# Swaps at an antibody interface with a multi-ubiquitin domain-containing protein

The target was a multi-ubiquitin domain-containing protein, or possibly one domain of it: MPQPHEIKITVTSALAEHPYQHDYDPQVTATSVLSDSLTAFGFASDGTTRYYLFHDGHEIPPEATVGELAGHAKALHLKLRTETTNG

The starting binder was an antibody Fv: VH: EVQLVQSGAEVKKPGASVKVSCKASGYTFTLDVFHWVRQAPGQGLEWIGYIRLSNGKTTYRRKFQGRVTMTADTSTSTVYMELSSLRSEDTAVYYCARNNVDTGSLAYWGQGTLVTVSS VL: DVQVTQSPSSLSASVGDRVTITCRSSQSLDDDDGDYELSWYLHKPGKAPQLLIYEASNRASGVPDRFSGSGSGTDFTLTISSLQPEDFATYYCQQNWRLRLTFGQGTKVEIK

Structure prediction before any mutation:
């Protein structure tokens, strides 16, 4: 079955030596991209760290899809950011 | 408050090794990365490498590859840097610095450890 | 590795002067979200370096507002809007691309 419109996602982190890159169907959610990025970077939750994706100066809603974020583009660059909580 | 406390000054002869410790107090995150940076007399700051505390992953500047070893003890939140085959040009103040997990910047520095290498 | 080069190597200035130090990177430090992997530090003999600016333009906690950072891509600037006596120090830019750090050569600021 042809999948003509996969979108290349690149995720970077200030705490990772290498970017994560993967081609996604437009229906995939930011939550899934985040989870994949954490696995690729080897970042684990410690119960006090919140991870989120950042694009164009804004935190990405977890339910947003790759297609919605990319619009007409075939590639999208995201930053993985962290936030700590006081427990 | 995060604080980094380093071991005391060392005087070594050429060819010896030195091991400097850096103990972190305060909250420690899974992502914490500790960098080692030195400054020789009359010189600028020079990055040596880093270690990730939680898993011991290291990356060294190519210049130091083969002479530097960094290790970590997660139970005491302490990292170590050992430099072998010392030369007079290794005389420097050695700093550990901890990244800010949100930005990756070096917001927290140890007090420095003077290592003097002299015949 | 990414290299950064500072200019000037040293300068002399009077209290109240505006001071500008430049840093040029061998490659773009743009992380695709408008943040830049560039920091500025102040260093005085006998003391640990002190973070002044992170991500090119953000002041670190407790840093006076006379310090500001700007720039993008490969060209970055630290500005001290009105030099104070305590600002005598050596200033370093530092890139953090992929966790491999490089410091500029340093700029020594001397108070006349």

The site combined strands and loops. The target's A14–P19 loop offered a hydrophobic L15 and an acidic E17, which was held by heavy-chain Y50, K57 and T59. The target's F43–Y51 stretch met heavy-chain CDR-H1. Along its H77–T84 stretch, the basic K79 and R81 faced acidic residues of light-chain CDR-L1, while T82 hydrogen-bonded to heavy-chain CDR-H3.

Every structure and binding effect described here was predicted by computation, not measured. Numbering is sequential along each chain. Each trial made one or two swaps in the reference, the best design up to that point, and was compared with it.

## Trial 1: light-chain R98K

With light-chain R98K, the binder was predicted to bind more weakly than the reference. The arginine had rested against target E17 and P19. The variant could not be placed reliably, so its contacts were unknown, but positive charge alone was apparently not enough. The arginine stayed.

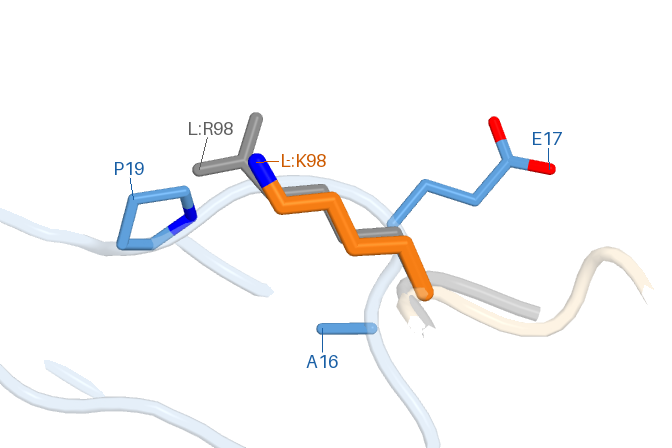
Light-chain R98K near target A16, E17 and P19, with the old side chain gray, the new one orange and target residues blue. Each close-up shows one of several predicted models, with close polar atoms joined by dashes; the text follows the consensus of the predictions, so the two can differ.

## Trial 2: light-chain L99Y

The outcome of light-chain L99Y was a large predicted loss of binding. The leucine had fitted against target L15, A16 and E17. A tyrosine ring may have been too bulky there, though no dependable model of the complex emerged to confirm it. The leucine was kept.

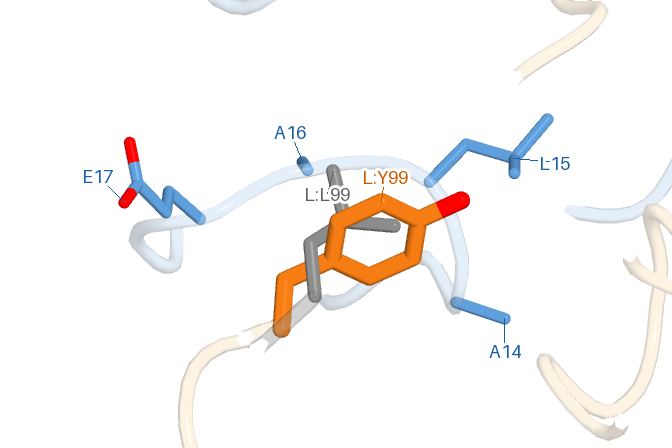
Light-chain L99Y beside target A14, L15, A16 and E17.

## Trial 3: heavy-chain F29N

The heavy-chain F29N variant's modelled grip on the target was tighter than before. Phenylalanine had leaned on target T84, whereas asparagine hydrogen-bonded to target D46 and T49, suggesting that a small amide suited this polar patch. Light-chain R98 also gained contact with target T12. This variant became the reference.

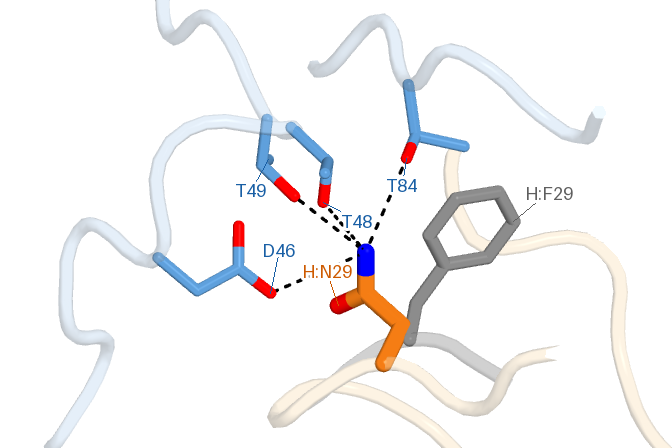
Heavy-chain F29N among target D46, T48, T49 and T84.

## Trial 4: heavy-chain V101A and light-chain D32L

Heavy-chain V101A and light-chain D32L together gave a tighter predicted binder than the reference. The valine had touched target L15 and bonded through its backbone to T82, while alanine only grazed L15. The leucine lay against target H77, as the aspartate had. Heavy-chain D102 lost a backbone hydrogen bond to target T82, and light-chain E55 lost a salt bridge to target R81.

These contacts did not explain the gain, and neither swap was tested alone. Both were carried forward.

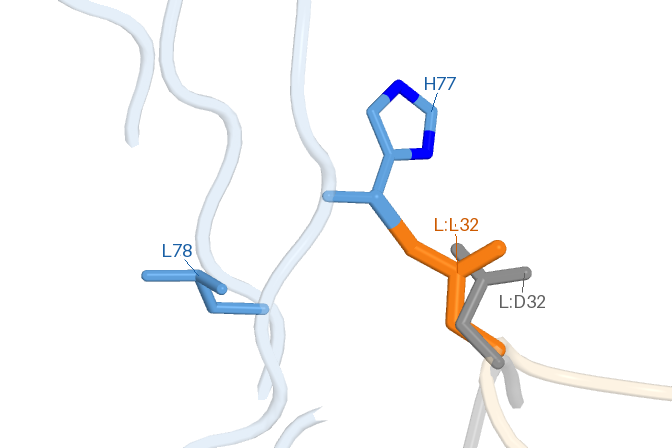
Light-chain D32L beside target H77 and L78.

## Trial 5: heavy-chain N29V and light-chain E37M

For heavy-chain N29V with light-chain E37M, predicted affinity fell. In this reference the asparagine only brushed target D46, T48, T49 and T84, and valine did likewise. Methionine gave up the glutamate's salt bridge to target K79, and heavy-chain D102 lost its own to target R81. Lost charge pairing plausibly outweighed new contacts from CDR-H3, though the swaps could not be separated. Neither was kept.

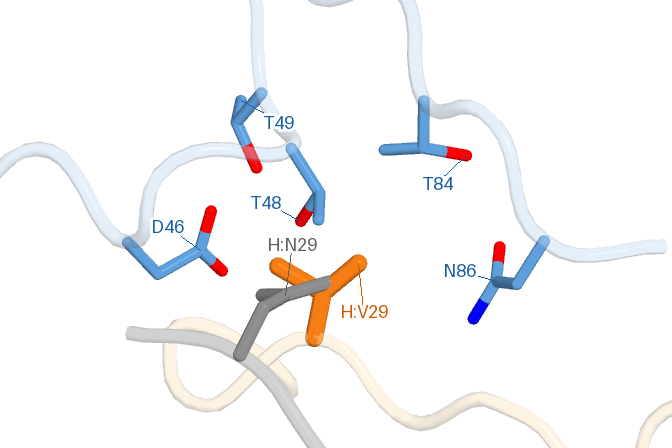
Heavy-chain N29V with target D46, T48, T49, T84 and N86.

## Trial 6: heavy-chain D102N

The binder with heavy-chain D102N was expected to bind about as avidly as the reference. The salt bridge to target R81 became a simple contact, but the amide kept the hydrogen bond to the T82 backbone and also bonded to that threonine's side chain. Gains and losses, here and elsewhere, seemed to cancel, and the reference stood.

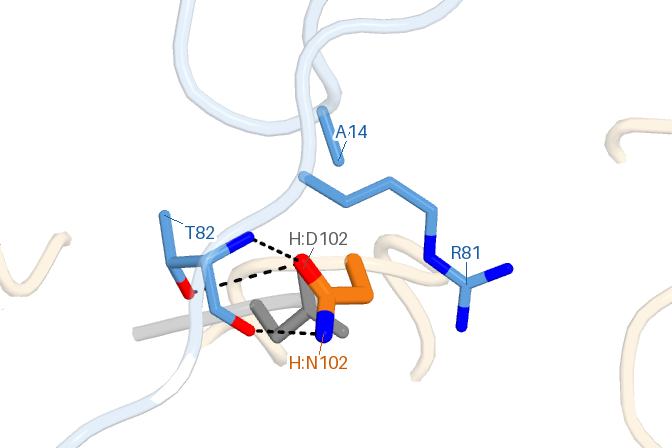
Heavy-chain D102N near target A14, R81 and T82.

## Trial 7: light-chain D33T

With light-chain D33T, the binder was predicted to bind about as strongly as the reference. The aspartate had hydrogen-bonded to the backbone of target D56 while sitting close to its negative charge. Threonine bonded to D56 backbone to backbone and settled against target H77, L78 and K79. Removing the like-charge pairing brought no clear benefit, and the swap was not kept.

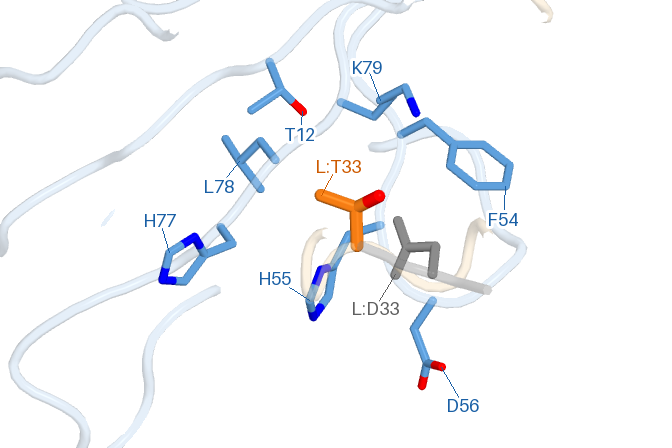
Light-chain D33T with target residues including D56, H77, L78 and K79.

## Trial 8: heavy-chain R52Y

The outcome of heavy-chain R52Y was a large loss in computed binding. Both side chains hydrogen-bonded to the backbone of target L15, and only the contact between light-chain R98 and target T12 disappeared, so the contacts explained little. Arginine's charge may have mattered near target E17, or its flexibility may have allowed a better fit than a rigid ring. It was retained.

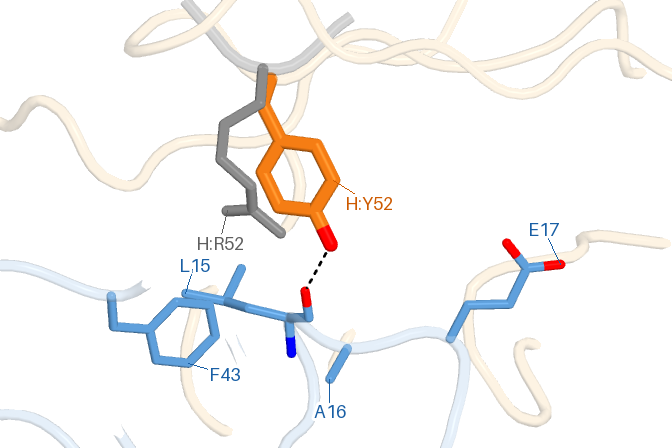
Heavy-chain R52Y beside target L15, A16, E17 and F43.

## Trial 9: heavy-chain T30S

The heavy-chain T30S variant's predicted grip was neither clearly tighter nor looser. Threonine had bonded through its backbone to target D46, and serine bonded instead to the backbone of target A44. One small hydroxyl residue apparently served as well as the other, and the reference was unchanged.

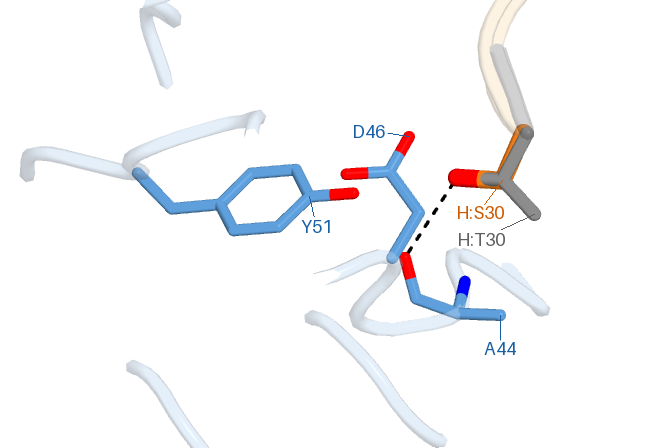
Heavy-chain T30S near target A44, D46 and Y51.

## Trial 10: heavy-chain T30D and light-chain R98K

Heavy-chain T30D with light-chain R98K gave a far looser predicted binder. The aspartate lost the hydrogen bond to target D46 and hardly reached A44, while the lysine kept contact with target E17 but not T12. The lysine swap had already been unfavorable alone, and an acid near target D46 may have added repulsion. Both were discarded.

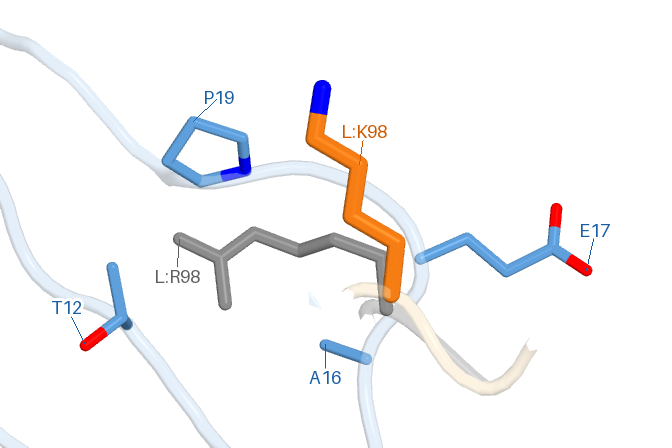
Light-chain R98K with target T12, A16, E17 and P19.

## Trial 11: heavy-chain L31N and R52L

For heavy-chain L31N with heavy-chain R52L, computed affinity fell sharply. At position 31, leucine had touched target L15, F43 and Y51; asparagine stayed against F43 and hydrogen-bonded to Y51 and the A44 backbone. At position 52, leucine lost arginine's bond to the target L15 backbone and found no lasting contact. Given trial 8, removing the arginine was the likelier cause. Neither swap was kept.

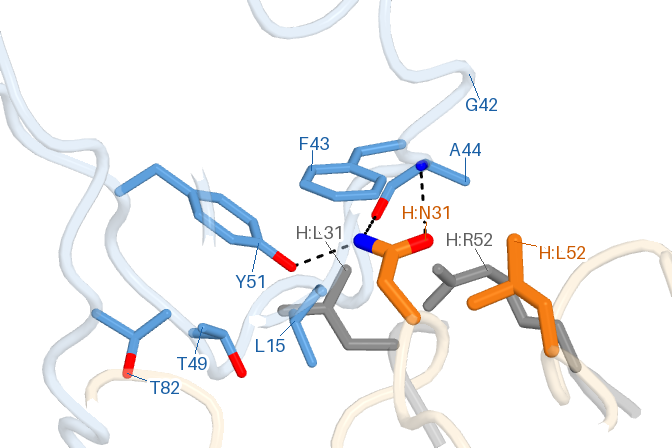
Heavy-chain L31N and R52L with target residues including L15, F43, A44 and Y51.

## Trial 12: light-chain D33V and R98K

The binder with light-chain D33V and R98K was expected to bind far less avidly than the reference. Valine replaced the aspartate's bond to target D56 with one between backbones and lay along H77, L78 and K79, much as the tolerated threonine had. The lysine again touched target E17 but missed T12, and light-chain D31 lost its hydrogen bond to that threonine. Suspicion fell mainly on the lysine, although valine was never tested alone. The reference stood.

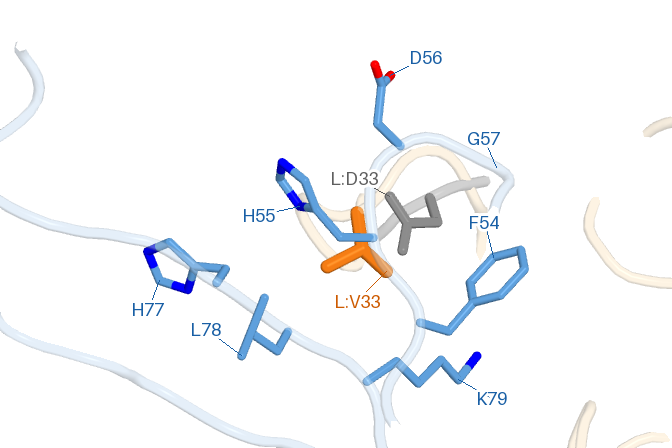
Light-chain D33V with target residues including D56, H77, L78 and K79.

## Trial 13: heavy-chain T30I and D102T

With heavy-chain T30I and D102T, the binder was predicted to bind more weakly. Isoleucine touched target A44 and D46, but the backbone hydrogen bond to D46 was gone. The new threonine at 102 rested against target R81 without the salt bridge or the bond to the T82 backbone. Both positions traded polar bonds for simple contact, so either could have been responsible, and both swaps were dropped.

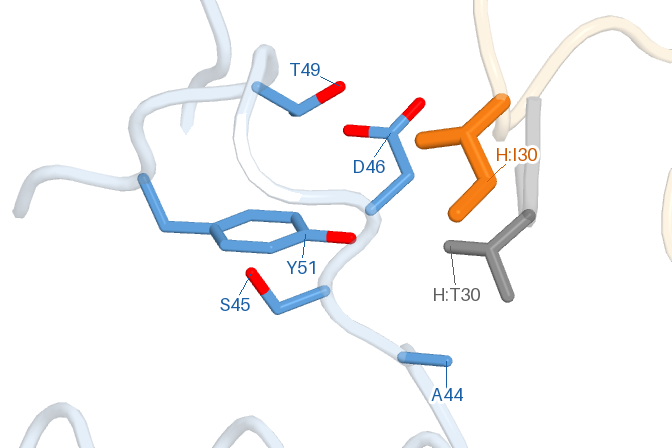
Heavy-chain T30I near target A44, S45, D46, T49 and Y51.

## Trial 14: heavy-chain L31D and light-chain D33H

The outcome of heavy-chain L31D with light-chain D33H was a predicted gain in binding. The new aspartate gave up leucine's contact with target L15, lay against F43 and A44, and hydrogen-bonded to Y51 and the backbone of A44 and S45. Backbone amides and a tyrosine hydroxyl are natural partners for a carboxylate. The histidine left target D56 behind, lay along H77, L78 and K79, and hydrogen-bonded to T12 and the L78 backbone.

The binder also shifted on the target. Heavy-chain N29, V33 and R52 gained contact with target T49, L15 and F43, respectively. Light-chain E37 lost its salt bridge to target K79, and light-chain D31 and R98 let go of target T12. The new hydrogen bonds probably helped, but neither swap could be credited alone. Both entered the reference.

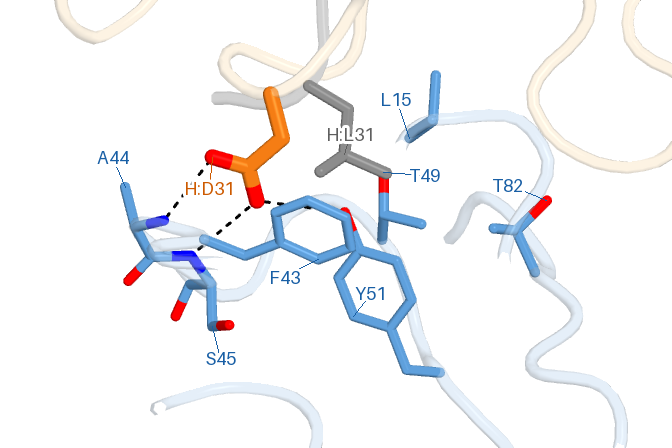
Heavy-chain L31D with target residues including L15, F43, A44, S45 and Y51.

## Trial 15: heavy-chain N99Y and light-chain L32S

With heavy-chain N99Y and light-chain L32S, the modelled grip was far looser than before. The asparagine had hydrogen-bonded to the backbone of target A14, and the leucine had rested on target H77. The variant's placement was too uncertain to read contacts from. Crowding by tyrosine and loss of the leucine's nonpolar surface were both possible causes, and neither swap was kept.

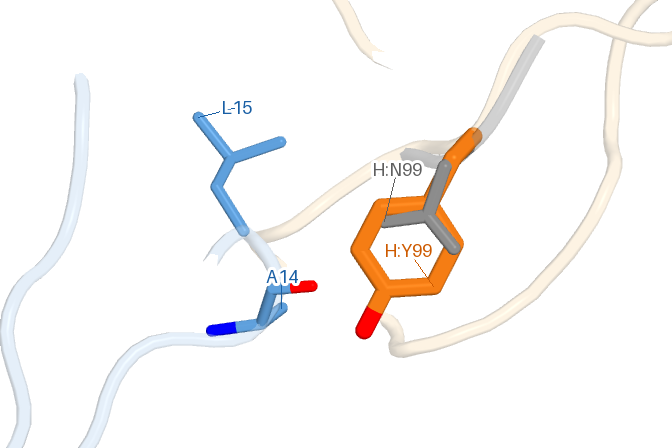
Heavy-chain N99Y near target A14 and L15, with the variant laid onto the earlier design's pose.

## Trial 16: heavy-chain D102N

Heavy-chain D102N, tried in the newer reference, gave about as tight a predicted binder as before. Asparagine lost the salt bridge to target R81 and the bond to the T82 side chain, yet still touched R81 and bonded to the T82 backbone. As in trial 6, the charge appeared dispensable. With nothing gained, the aspartate stayed.

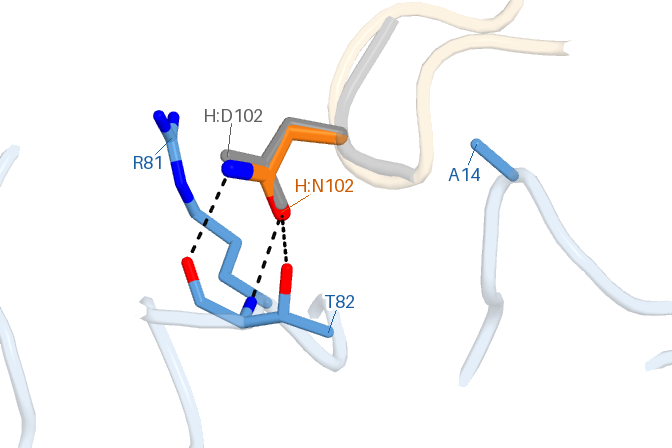
Heavy-chain D102N beside target A14, R81 and T82.

## Trial 17: heavy-chain Y27V

For heavy-chain Y27V, predicted affinity stayed about level. The tyrosine had hydrogen-bonded to target T48 in the starting design, but by now it only skimmed T84 and N86. Valine made no persistent contact, suggesting that the position had become peripheral. The swap was not adopted.

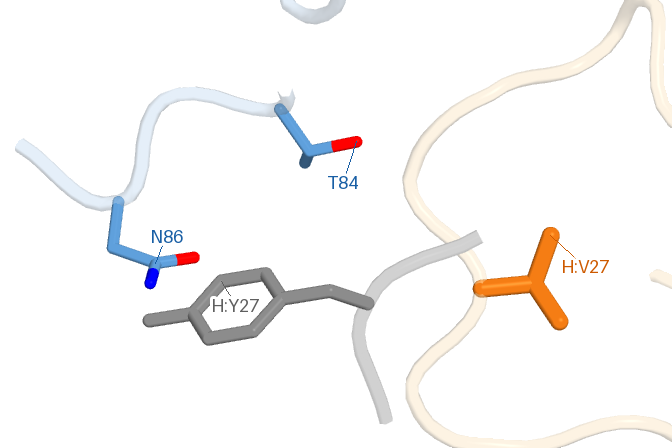
Heavy-chain Y27V near target T84 and N86.

## The final design and what the target wanted

The best design came from trial 14 and was predicted to bind far better than the start, with a confidently modelled interface. It carried heavy-chain F29N, L31D and V101A, and light-chain D32L and D33H.

Its sequence was: VH: EVQLVQSGAEVKKPGASVKVSCKASGYTNTDDVFHWVRQAPGQGLEWIGYIRLSNGKTTYRRKFQGRVTMTADTSTSTVYMELSSLRSEDTAVYYCARNNADTGSLAYWGQGTLVTVSS VL: DVQVTQSPSSLSASVGDRVTITCRSSQSLDDLHGDYELSWYLHKPGKAPQLLIYEASNRASGVPDRFSGSGSGTDFTLTISSLQPEDFATYYCQQNWRLRLTFGQGTKVEIK

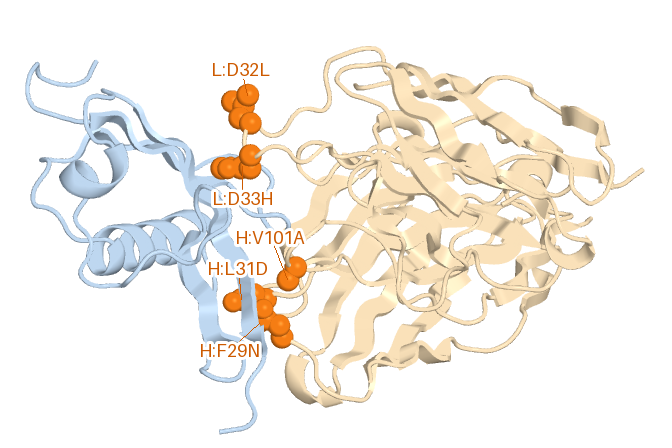
The whole final complex, with the target pale blue, the binder pale orange and the side chains that differ from the start as orange spheres.

Against the target's F43–Y51 stretch, the predictions favored small hydrogen-bonding side chains: heavy-chain N29, threonine or serine at 30, and D31, the last as part of a paired swap. Pairs that placed aspartate or isoleucine at heavy-chain 30 fared worse.

Around the target's A14–P19 loop, they favored keeping arginine at heavy-chain 52 and light-chain 98, leucine at light-chain 99, and probably asparagine at heavy-chain 99. Every variant that replaced one of these lost predicted binding, so tyrosine at heavy-chain 52 or either position 99, and even lysine at light-chain 98, looked best avoided. Heavy-chain Y50, K57 and T59 still held target E17 but were never varied.

Along the target's H77–T82 stretch, the favored design placed light-chain L32 and H33 against H77, with acidic light-chain D31, D35 and E55 around target K79. Heavy-chain 102 accepted aspartate or asparagine, both of which bonded to the target T82 backbone, whereas threonine lacked that bond in a pair that fared worse. Overall, the predictions favored compact polar groups that reached the target's backbone, acids around its K79, and leaving the arginines and light-chain leucine beside its L15 and E17 in place.